A glutamate on a target loop, met by several antibody side chains at once, marks this site on the DUF6894 domain-containing protein from Rhizobiaceae. The binder is an antibody Fv. All structures and binding changes here come from computation, not from experiment.

Target: MPRFFFHILTRTNIIRDEEGTDLTDLGAARSEAIKDARGMMSMAIREGRDLSHRHIEICDAVGTLLLKVAFSEAYEPGD

Starting Fv: VH: EVQLVESGGGLVQPGGSLRLSCAASGFIFTEKSIHWVRQSPGKGLEWVARIHQLRFTTRYADSVKGRFTISADTSKNTAYLQMNSLRAEDTAIYYCSRVGSVRGLYFGYWGQGTLVTVSS VL: DIQMTQSPILLSASVGDRVTITCRASQDISNNLAWYQQRTNGSPRLLIYSASTLQSGVPSRFSGSRSGTDFTLTISSLQPEDEADYYCQQADRSPVTFGAGTKVEIK

Co-folded model of the target and the binder:
């Protein structure tokens, strides 16, 4: 099972994932990143903070960027 | 200085419950996973569970799935291991641990451990 | 799960001796292996990660090597404070797994 690394890009920093997560494929990794973004945004909104400009970079074990997921992809704009 | 301090161990009968605590300091609690690793005479060192506080994800060893729950309170910098339906084979010293500064599952920081004894 | 087979179970040696402990993985784990020291009544202490990289603060008499799925921890000149249990751990895939340990005694 491949291991994926989920680095969080903020405006000023990168919060690096040093452990990784074993997932079946890149599609599963994307779904995981979407869930992570929703969780972080949900908690931040309760504190009055907007994290929608953040991104998750999904990398493999050697550091190759496989996919970049914006936090804004985790929700649909409503009315 | 990174510190991890376990508490909550004790003697319990089979089928009973215990809750362990891991008080963490010296690092940004939400940026590093907390792991539980146990050590018993029969099975040696065995990884038990992990919580990733920022990503809200948990993982469990097959031997404890459905019986143990890992959680965290970020306001107290504390992780917890709720252990239900305890069995004799759960008798062990329970350590909380954190990975070191390098990439990979290498446990660079360990608490002193707390003893759980499950016996009639 | 990857099984880690550690030998010997018990090793008795004199101060100044060269000591070698081995660990075999049941499958390829690349260089994803750690060694830990645990003294009596102590917690595990990371000595080596990535098979051969020495953790900060660990004396240079400790070294690690890999040949295929066989991994070796070497203490070049055993010191009294090295009396401890030693464990290998694979870090290649979940769940991480440990060897059964090697007790090193000073005779």
């Amino acid at each position: 099972m491949p291991r994926f690394f989920f680095h969080i890009l903020t405006r000023t920093n990168i919060i690096r994932d040093e452990e990784g997560t074993d997932l079946t494929d890149l599609g599963a990794a994307r779904s995981e990143a979407i869930k992570d973004a929703r969780g972080m945004m949900s908690m931040a909104i309760r504190e009055g903070r907007d994290l929608s400009h953040r991104h998750i970079e999904i990398c493999d074990a050697v550091g190759t960027l496989l996919l970049k997921v914006a936090f804004s992809e985790a929700y649909e704009p409503g009315d | 200085e990174v510190q991890l301090v376990e508490s909550g161990g004790g003697l319990v009968q089979p089928g009973g419950s215990l809750r362990l605590s891991c008080a963490a300091s010296g690092f940004i609690f939400t940026e590093k996973s907390i792991h539980w690793v146990r050590q018993s005479p029969g099975k040696g060192l065995e990884w038990v569970a992990r919580i990733h506080q920022l990503r809200f994800t948990t993982r469990y060893a097959d031997s404890v799935k459905g019986r143990f729950t890992i959680s965290a309170d970020t306001s107290k910098n504390t992780a917890y291991l709720q252990m239900n339906s305890l069995r004799a084979e759960d008798t062990a010293i329970y350590y909380c641990s954190r990975v070191g500064s390098v990439r990979g599952l290498y446990f660079g920081y360990w608490g002193q451990g707390t003893l759980v004894t499950v016996s009639s | 799960d990857i099984q880690m087979t550690q030998s010997p179970i018990l090793l008795s040696a004199s101060v100044g001796d060269r000591v070698t402990i081995t660990c075999r993985a049941s499958q390829d784990i690349s260089n994803n292996l750690a060694w830990y020291q645990q003294r009596t009544n102590g917690s595990p202490r990371l000595l080596i990660y990535s098979a051969s990289t020495l953790q900060s603060g660990v004396p240079s008499r400790f070294s690690g090597s890999r040949s295929g799925t066989d991994f070796t921890l070497t203490i070049s000149s055993l010191q009294p404070e090295d009396e401890a249990d030693y464990y290998c751990q694979q870090a290649d895939r979940s769940p991480v797994t440990f060897g059964a340990g090697t007790k090193v005694e000073i005779k």

HC and LC mark the antibody's heavy and light chains, each numbered sequentially. Unmarked residues, such as that glutamate, Glu19, are the target's. Each mutant is compared with the baseline, the best design so far.

What do HC Lys32Arg, HC Val99Asn and LC Asp92Ser do together? The lysine grazes Glu18, the valine packs against Glu19, and the aspartate's backbone hydrogen-bonds to Arg3.

Prediction: Computed binding goes down sharply. No reliable pose emerges, though lost nonpolar packing on Glu19 may contribute.

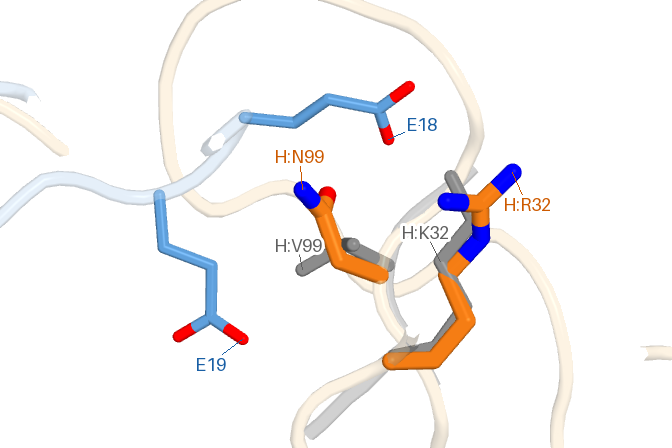
HC Lys32Arg and Val99Asn overlaid on the baseline pose near Glu18 and Glu19, with old side chains gray, new ones orange and target residues blue. These views use one predicted model apiece and draw its polar contacts as dashes; the discussion ignores those that don't recur across predictions.

What about HC Arg55Trp, Phe56Asn and Val102Ile? The arginine forms salt bridges with Asp17, Glu32 and Asp36, the phenylalanine covers Gly39, Met40 and Met43, and the valine brushes Glu18.

Prediction: Computed binding goes far down, leaving the pose uncertain. Charge pairing and hydrophobic cover probably both suffer.

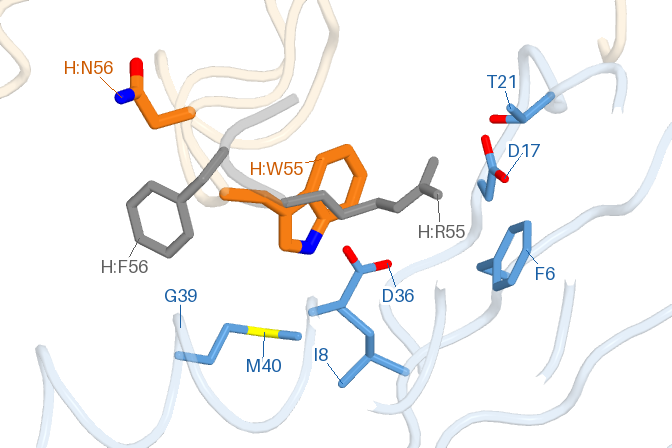
HC Arg55Trp and Phe56Asn overlaid on the baseline pose near Asp17, Asp36 and Met40.

How do HC Lys32Tyr, HC Phe56Val and LC Val96Pro fare? The lysine skims Glu18, the phenylalanine rests on both methionines, and the valine has no stable contact.

Prediction: Down goes computed binding, steeply, with no dependable pose. Valine may be too short to replace the ring, or proline may distort its loop.

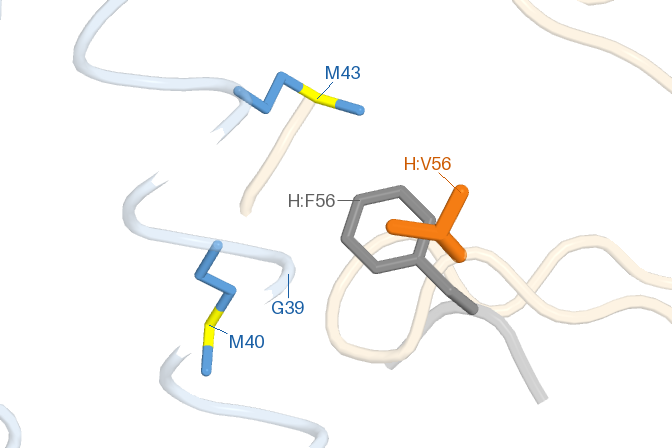
HC Phe56Val beside Gly39, Met40 and Met43.

What follows from HC Lys32Ala, Ser33Arg and Gly104Asp? The lysine lies beside Glu18, the serine hydrogen-bonds to Glu19, and the glycine pairs backbone to backbone with Glu18.

Prediction: Computed binding drops heavily, and docking is unresolved. Larger side chains at HC 33 and 104 may crowd this loop.

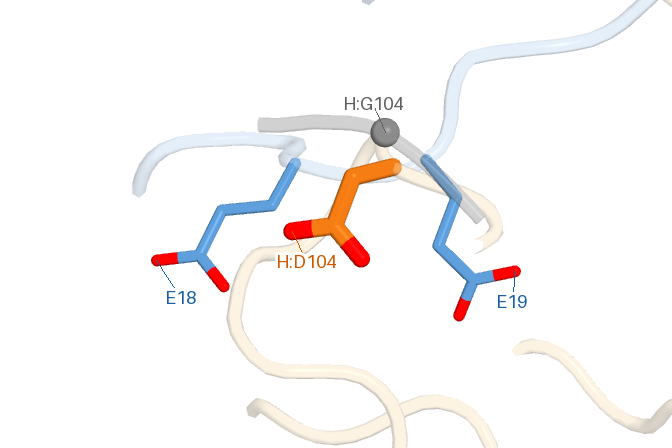
HC Gly104Asp overlaid on the baseline pose near Glu18 and Glu19.

And HC His35Tyr, Arg50Val and Arg103Leu with LC Arg93Asn? The histidine hydrogen-bonds to Glu19. HC Arg103 packs on Phe5 and bonds to Ala61's backbone, while the other arginines touch only lightly.

Prediction: Computed binding goes down, without a trustworthy pose. Removing three positive charges plausibly suits this acidic site poorly.

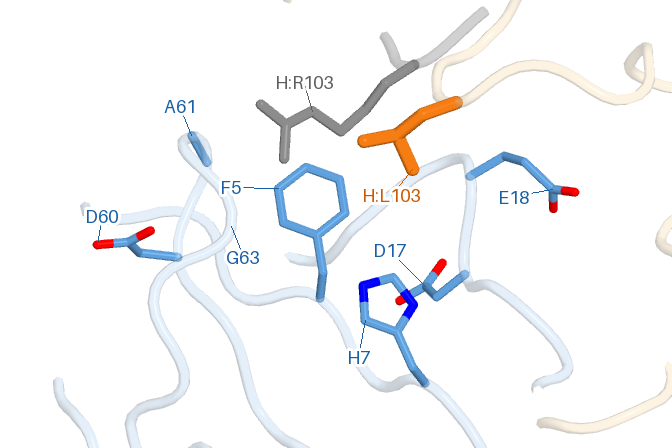
HC Arg103Leu near Phe5, Glu18 and Ala61.

What happens with HC Leu54Ile, Arg55Tyr and Leu105Asp plus LC Asp92Tyr? HC Leu54 contacts Ile8, Ile15 and Met40, and HC Leu105 contacts Glu19. The arginine pairs with three acids, and the aspartate's backbone binds Arg3.

Prediction: A large fall in computed binding leaves no clear pose. Lost salt bridges and a new acid beside Glu19 are likely costs.

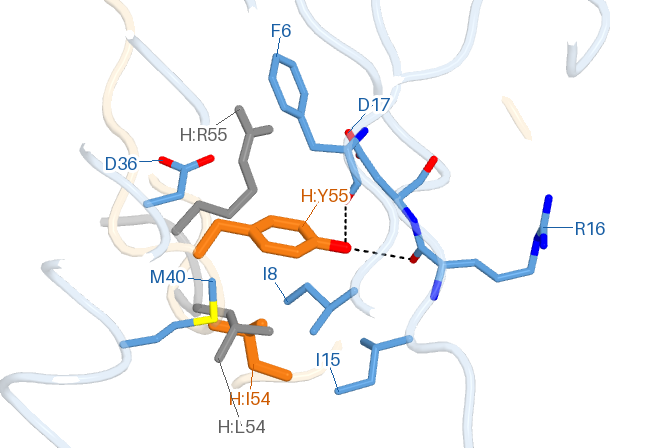
HC Arg55Tyr and Leu54Ile near Ile8, Asp17 and Asp36.

How about HC Arg55Lys, Val99Asn and Gly100Tyr with LC Ala91Tyr? The arginine holds its salt bridges, the valine meets Glu19, the glycine has no lasting contact, and the alanine's backbone binds Arg3.

Prediction: Computed binding goes down greatly, and placement is doubtful. Lysine keeps the charge but may not bridge several acids as arginine does; two added rings could also crowd the interface.

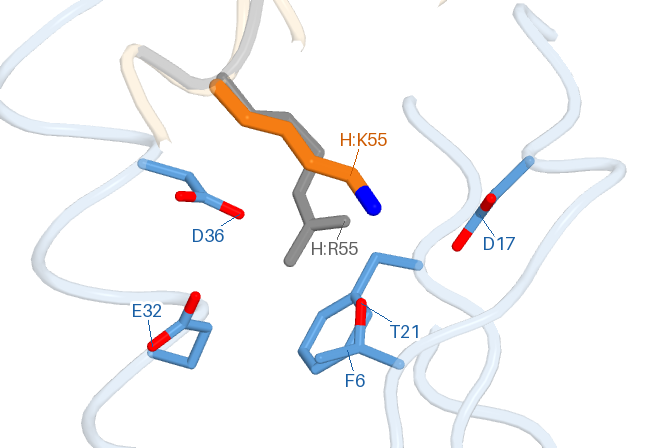
HC Arg55Lys overlaid on the baseline pose near Asp17, Glu32 and Asp36.

What comes of HC Ser33Val, HC Gly104Arg and LC Asp92Asn? The original residues hydrogen-bond to Glu19, Glu18 and Arg3, respectively.

Prediction: Computed binding declines, with no settled pose. Space at HC 33 and 104 may again be limiting.

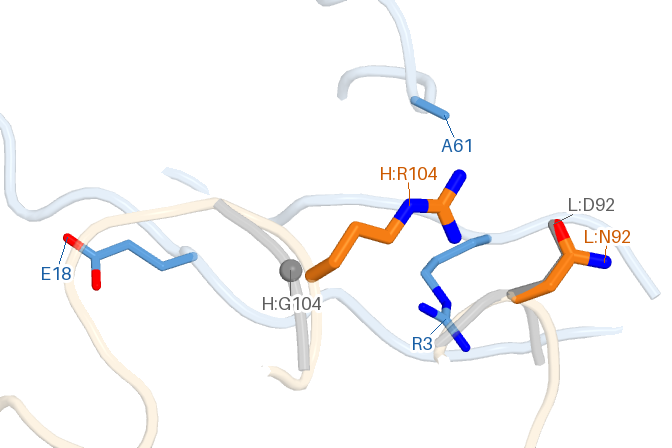
HC Gly104Arg and LC Asp92Asn overlaid on the baseline pose near Glu18 and Arg3.

What do HC Glu31Tyr, Ser101Asp, Arg103His and Leu105Ile bring? In order, the old residues pack on Ile15, graze Glu18, engage Phe5 and Ala61, and lean on Glu19.

Prediction: Computed binding goes up, and this mutant becomes the baseline. Tyrosine and isoleucine preserve the packing, while aspartate makes no regular contact. Histidine stays on Phe5 and bonds to Glu18 instead of Ala61. A ring probably suits nonpolar Ile15 better than an acid, though no edit is isolated.

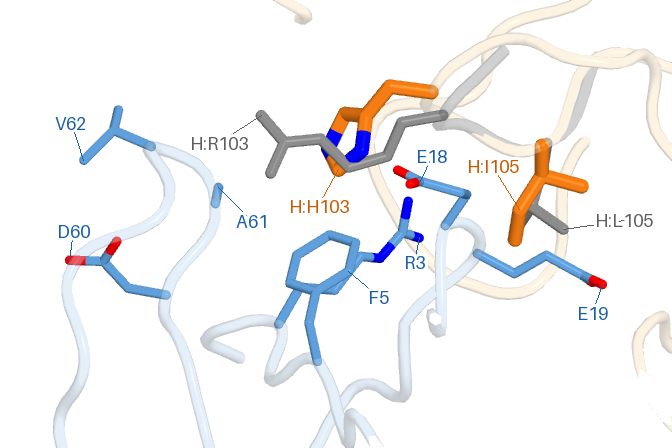
HC Arg103His and Leu105Ile near Phe5, Glu18 and Glu19.

Where do HC Ser33His, Arg50Asn and Arg55Phe with LC Ser94Tyr lead? The serines hydrogen-bond to Glu19 and Asp22, respectively. HC Arg50 now bonds to Gly20 and Thr21, and HC Arg55 pairs with Glu32 and Asp36.

Prediction: Computed binding plunges, and the pose is unreliable. Disrupting so many polar contacts is a likely cause.

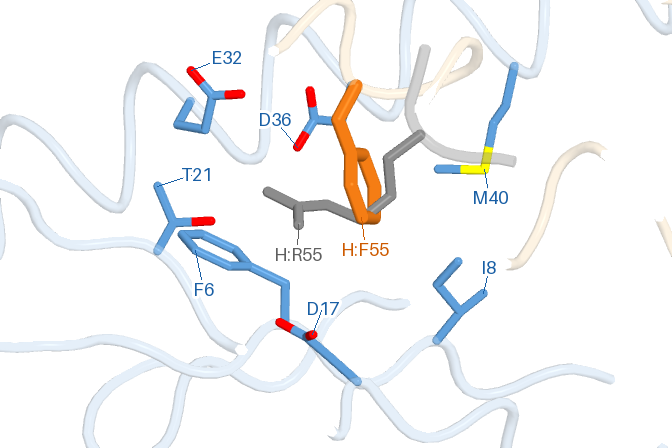
HC Arg55Phe near Phe6, Glu32 and Asp36.

What changes with HC Thr30Ile, HC His52Lys and LC Ser94Asn? The threonine and histidine lack steady contacts; the serine bonds to Asp22 through backbone and side chain.

Prediction: Up goes computed binding, and all three edits carry forward. Isoleucine packs on Met43, and asparagine keeps a side-chain bond to Asp22. Lysine forms a salt bridge with Glu19, bonds to Gly20's backbone and packs on Thr21.

The pose shifts: HC Tyr31 gains Ile8, Met40 and Arg54, HC Leu54 leaves Ile8 and Ile15, and HC Arg50 releases Gly20. The added packing and charge pairing may both help.

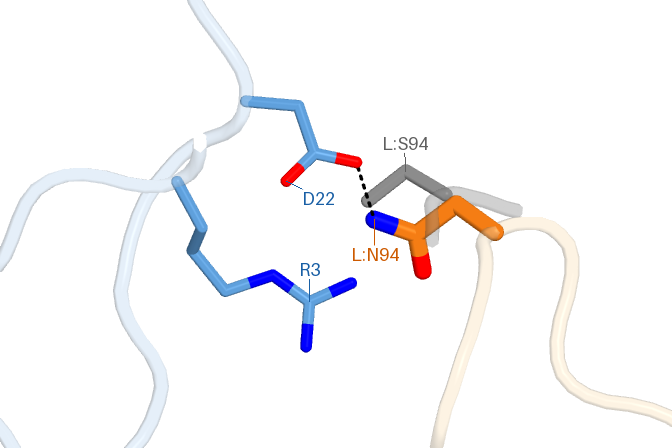
LC Ser94Asn near Arg3 and Asp22.

What results from HC Tyr31Ser, Ser33Thr, Arg50Thr and Leu54Val? The tyrosine spans Ile8, Ile15, Met40 and Arg54, the leucine lies on Asp36, Gly39 and Met40, and the others graze Glu19.

Prediction: Computed binding goes well down, with no convincing pose. Shorter side chains at HC 31 and 54 probably give up hydrophobic packing.

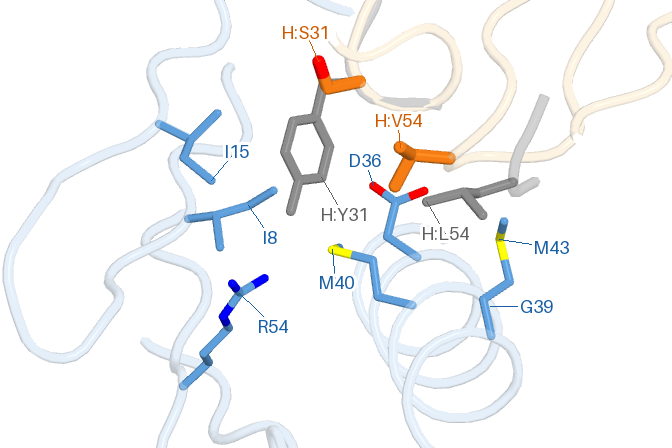
HC Leu54Val and Tyr31Ser overlaid on the baseline pose near Ile8, Ile15 and Met40.

How does HC Phe56Gln do alongside LC Thr53Ser and Arg93Ser? The phenylalanine now lacks stable contact, as does the threonine, and the arginine brushes Arg3.

Prediction: Computed binding holds about level, so the baseline stays. The replacements remain peripheral, which may explain this, although LC Asp92 gains a backbone bond to Arg3.

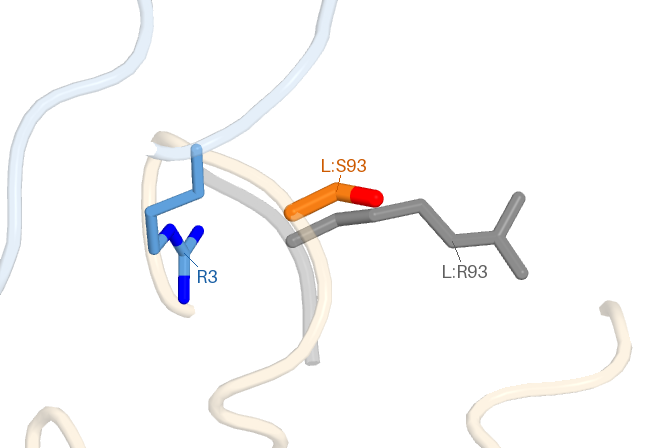
LC Arg93Ser beside Arg3.

What if LC Thr53Ser and Arg93Ser accompany LC Asp92Tyr? The threonine has no steady partner; the other two only skim Arg3.

Prediction: Computed binding is essentially unchanged, and nothing carries forward. Tyrosine bonds to Arg3 through its backbone, a contact that needs no particular side chain.

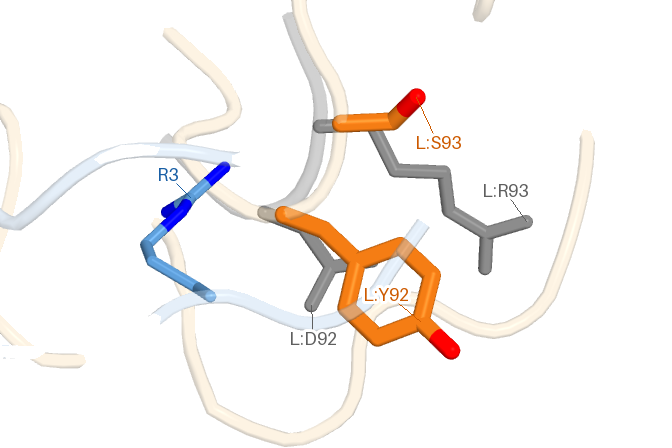
LC Asp92Tyr and Arg93Ser beside Arg3.

What about HC Arg59Lys and Gly104Ser with LC Asp92Thr and Asn94Val? The arginine grazes Asp22 and the aspartate Arg3; the glycine bonds to Glu18 and the asparagine to Asp22.

Prediction: Computed binding sinks a long way, leaving docking uncertain. Valine's side chain cannot hydrogen-bond to Asp22, and even serine may be too large at HC 104.

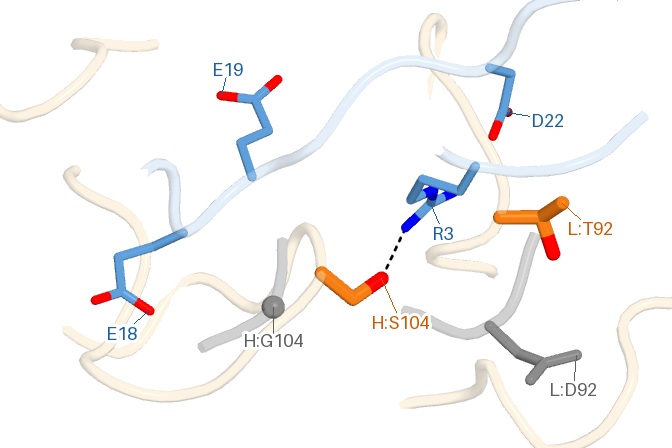
HC Gly104Ser and LC Asp92Thr near Glu18 and Arg3.

How do HC Arg50Met, Thr57Val and Ile105Glu fare with LC Asn94Lys? The arginine brushes Glu19 and Thr21, and the threonine Glu32. The isoleucine packs on Glu19, and the asparagine binds Asp22.

Prediction: Computed binding goes down steeply, without a credible pose. Like aspartate earlier, glutamate at HC 105 may repel Glu19.

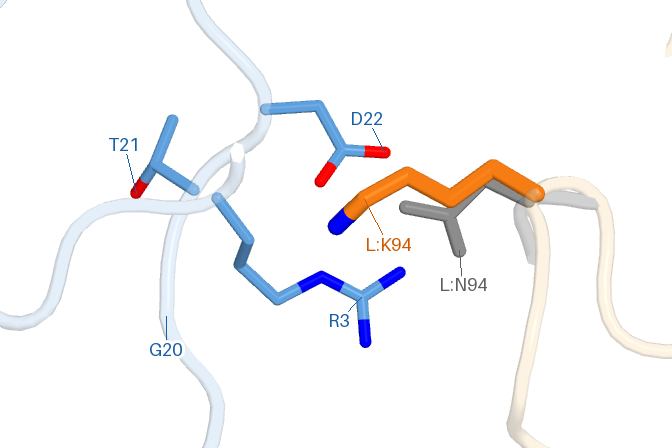
LC Asn94Lys overlaid on the baseline pose near Arg3 and Asp22.

What follows HC Tyr31Trp, His35Asn, Leu54Gln and Arg55Lys? The tyrosine and leucine flank Met40, the histidine bonds to Glu19, and the arginine pairs with Glu32 and Asp36.

Prediction: Computed binding falls sharply, and no firm pose appears. Four established contacts change together, so the cause cannot be separated.

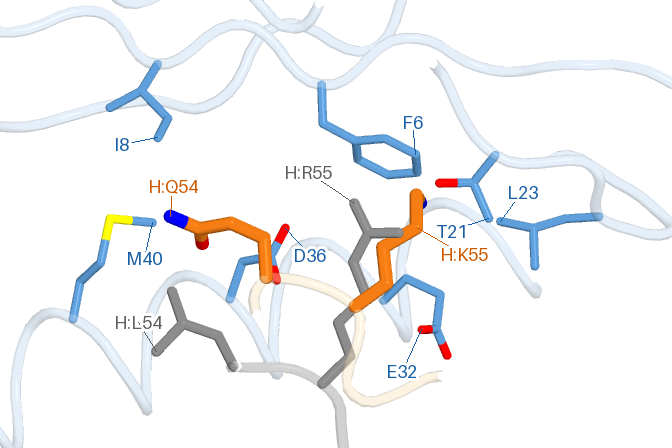
HC Arg55Lys and Leu54Gln overlaid on the baseline pose near Glu32, Asp36 and Met40.

And HC Ser33Ala, HC Phe56Gln and LC Asp92Tyr? The serine now only grazes Glu19, the phenylalanine has no steady contact, and the aspartate skims Arg3.

Prediction: Computed binding goes up, giving a new baseline. Alanine and glutamine add no contacts, while tyrosine's backbone bonds to Arg3. HC His103 gains a bond to Ala61, and HC Lys52 trades its Glu19 salt bridge and Thr21 packing for a bond to Thr21. HC Tyr31 leaves Met40, and HC Arg55 nears like-charged Lys35.

These mixed changes do not clearly explain the gain. The glutamine and tyrosine edits each appeared in neutral mutants, which hints at the alanine without isolating it.

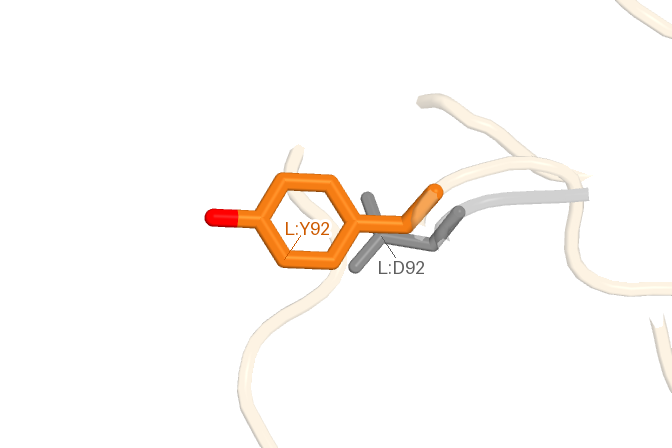
LC Asp92Tyr, with no target residue near enough to be drawn.

This mutant is the best overall, with a confidently modelled interface and predicted binding far above the start.

Final Fv: VH: EVQLVESGGGLVQPGGSLRLSCAASGFIFIYKAIHWVRQSPGKGLEWVARIKQLRQTTRYADSVKGRFTISADTSKNTAYLQMNSLRAEDTAIYYCSRVGDVHGIYFGYWGQGTLVTVSS VL: DIQMTQSPILLSASVGDRVTITCRASQDISNNLAWYQQRTNGSPRLLIYSASTLQSGVPSRFSGSRSGTDFTLTISSLQPEDEADYYCQQAYRNPVTFGAGTKVEIK

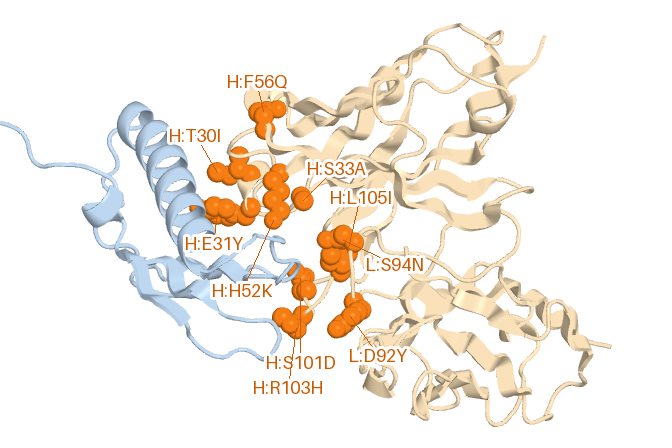
The final complex, with the target pale blue, the binder pale orange and changed side chains as orange spheres.

What does this target want? Since edits came in groups, each preference is an inference. Around Glu19, the predictions favor a hydrogen-bonding histidine at HC 35, aliphatic packing at HC 99 and 105, and a small residue at HC 33. Glycine at HC 104 pairs with Glu18's backbone, and lysine at HC 52 reaches Gly20 and Thr21.

Along the helix, they favor arginine at HC 55 for Glu32 and Asp36, and hydrophobic residues at HC 54 and 30 for Met40 and Met43. Tyrosine at HC 31 covers Ile8 and Ile15 while bonding to Arg54, and histidine at HC 103 meets Phe5. LC 91 and 92 offer backbone to Arg3, and LC 94 suits a small polar partner for Asp22.

Avoid acids at HC 105, anything larger than serine at HC 33, and replacing HC Arg55 or Gly104: every mutant with such an edit lowers computed binding.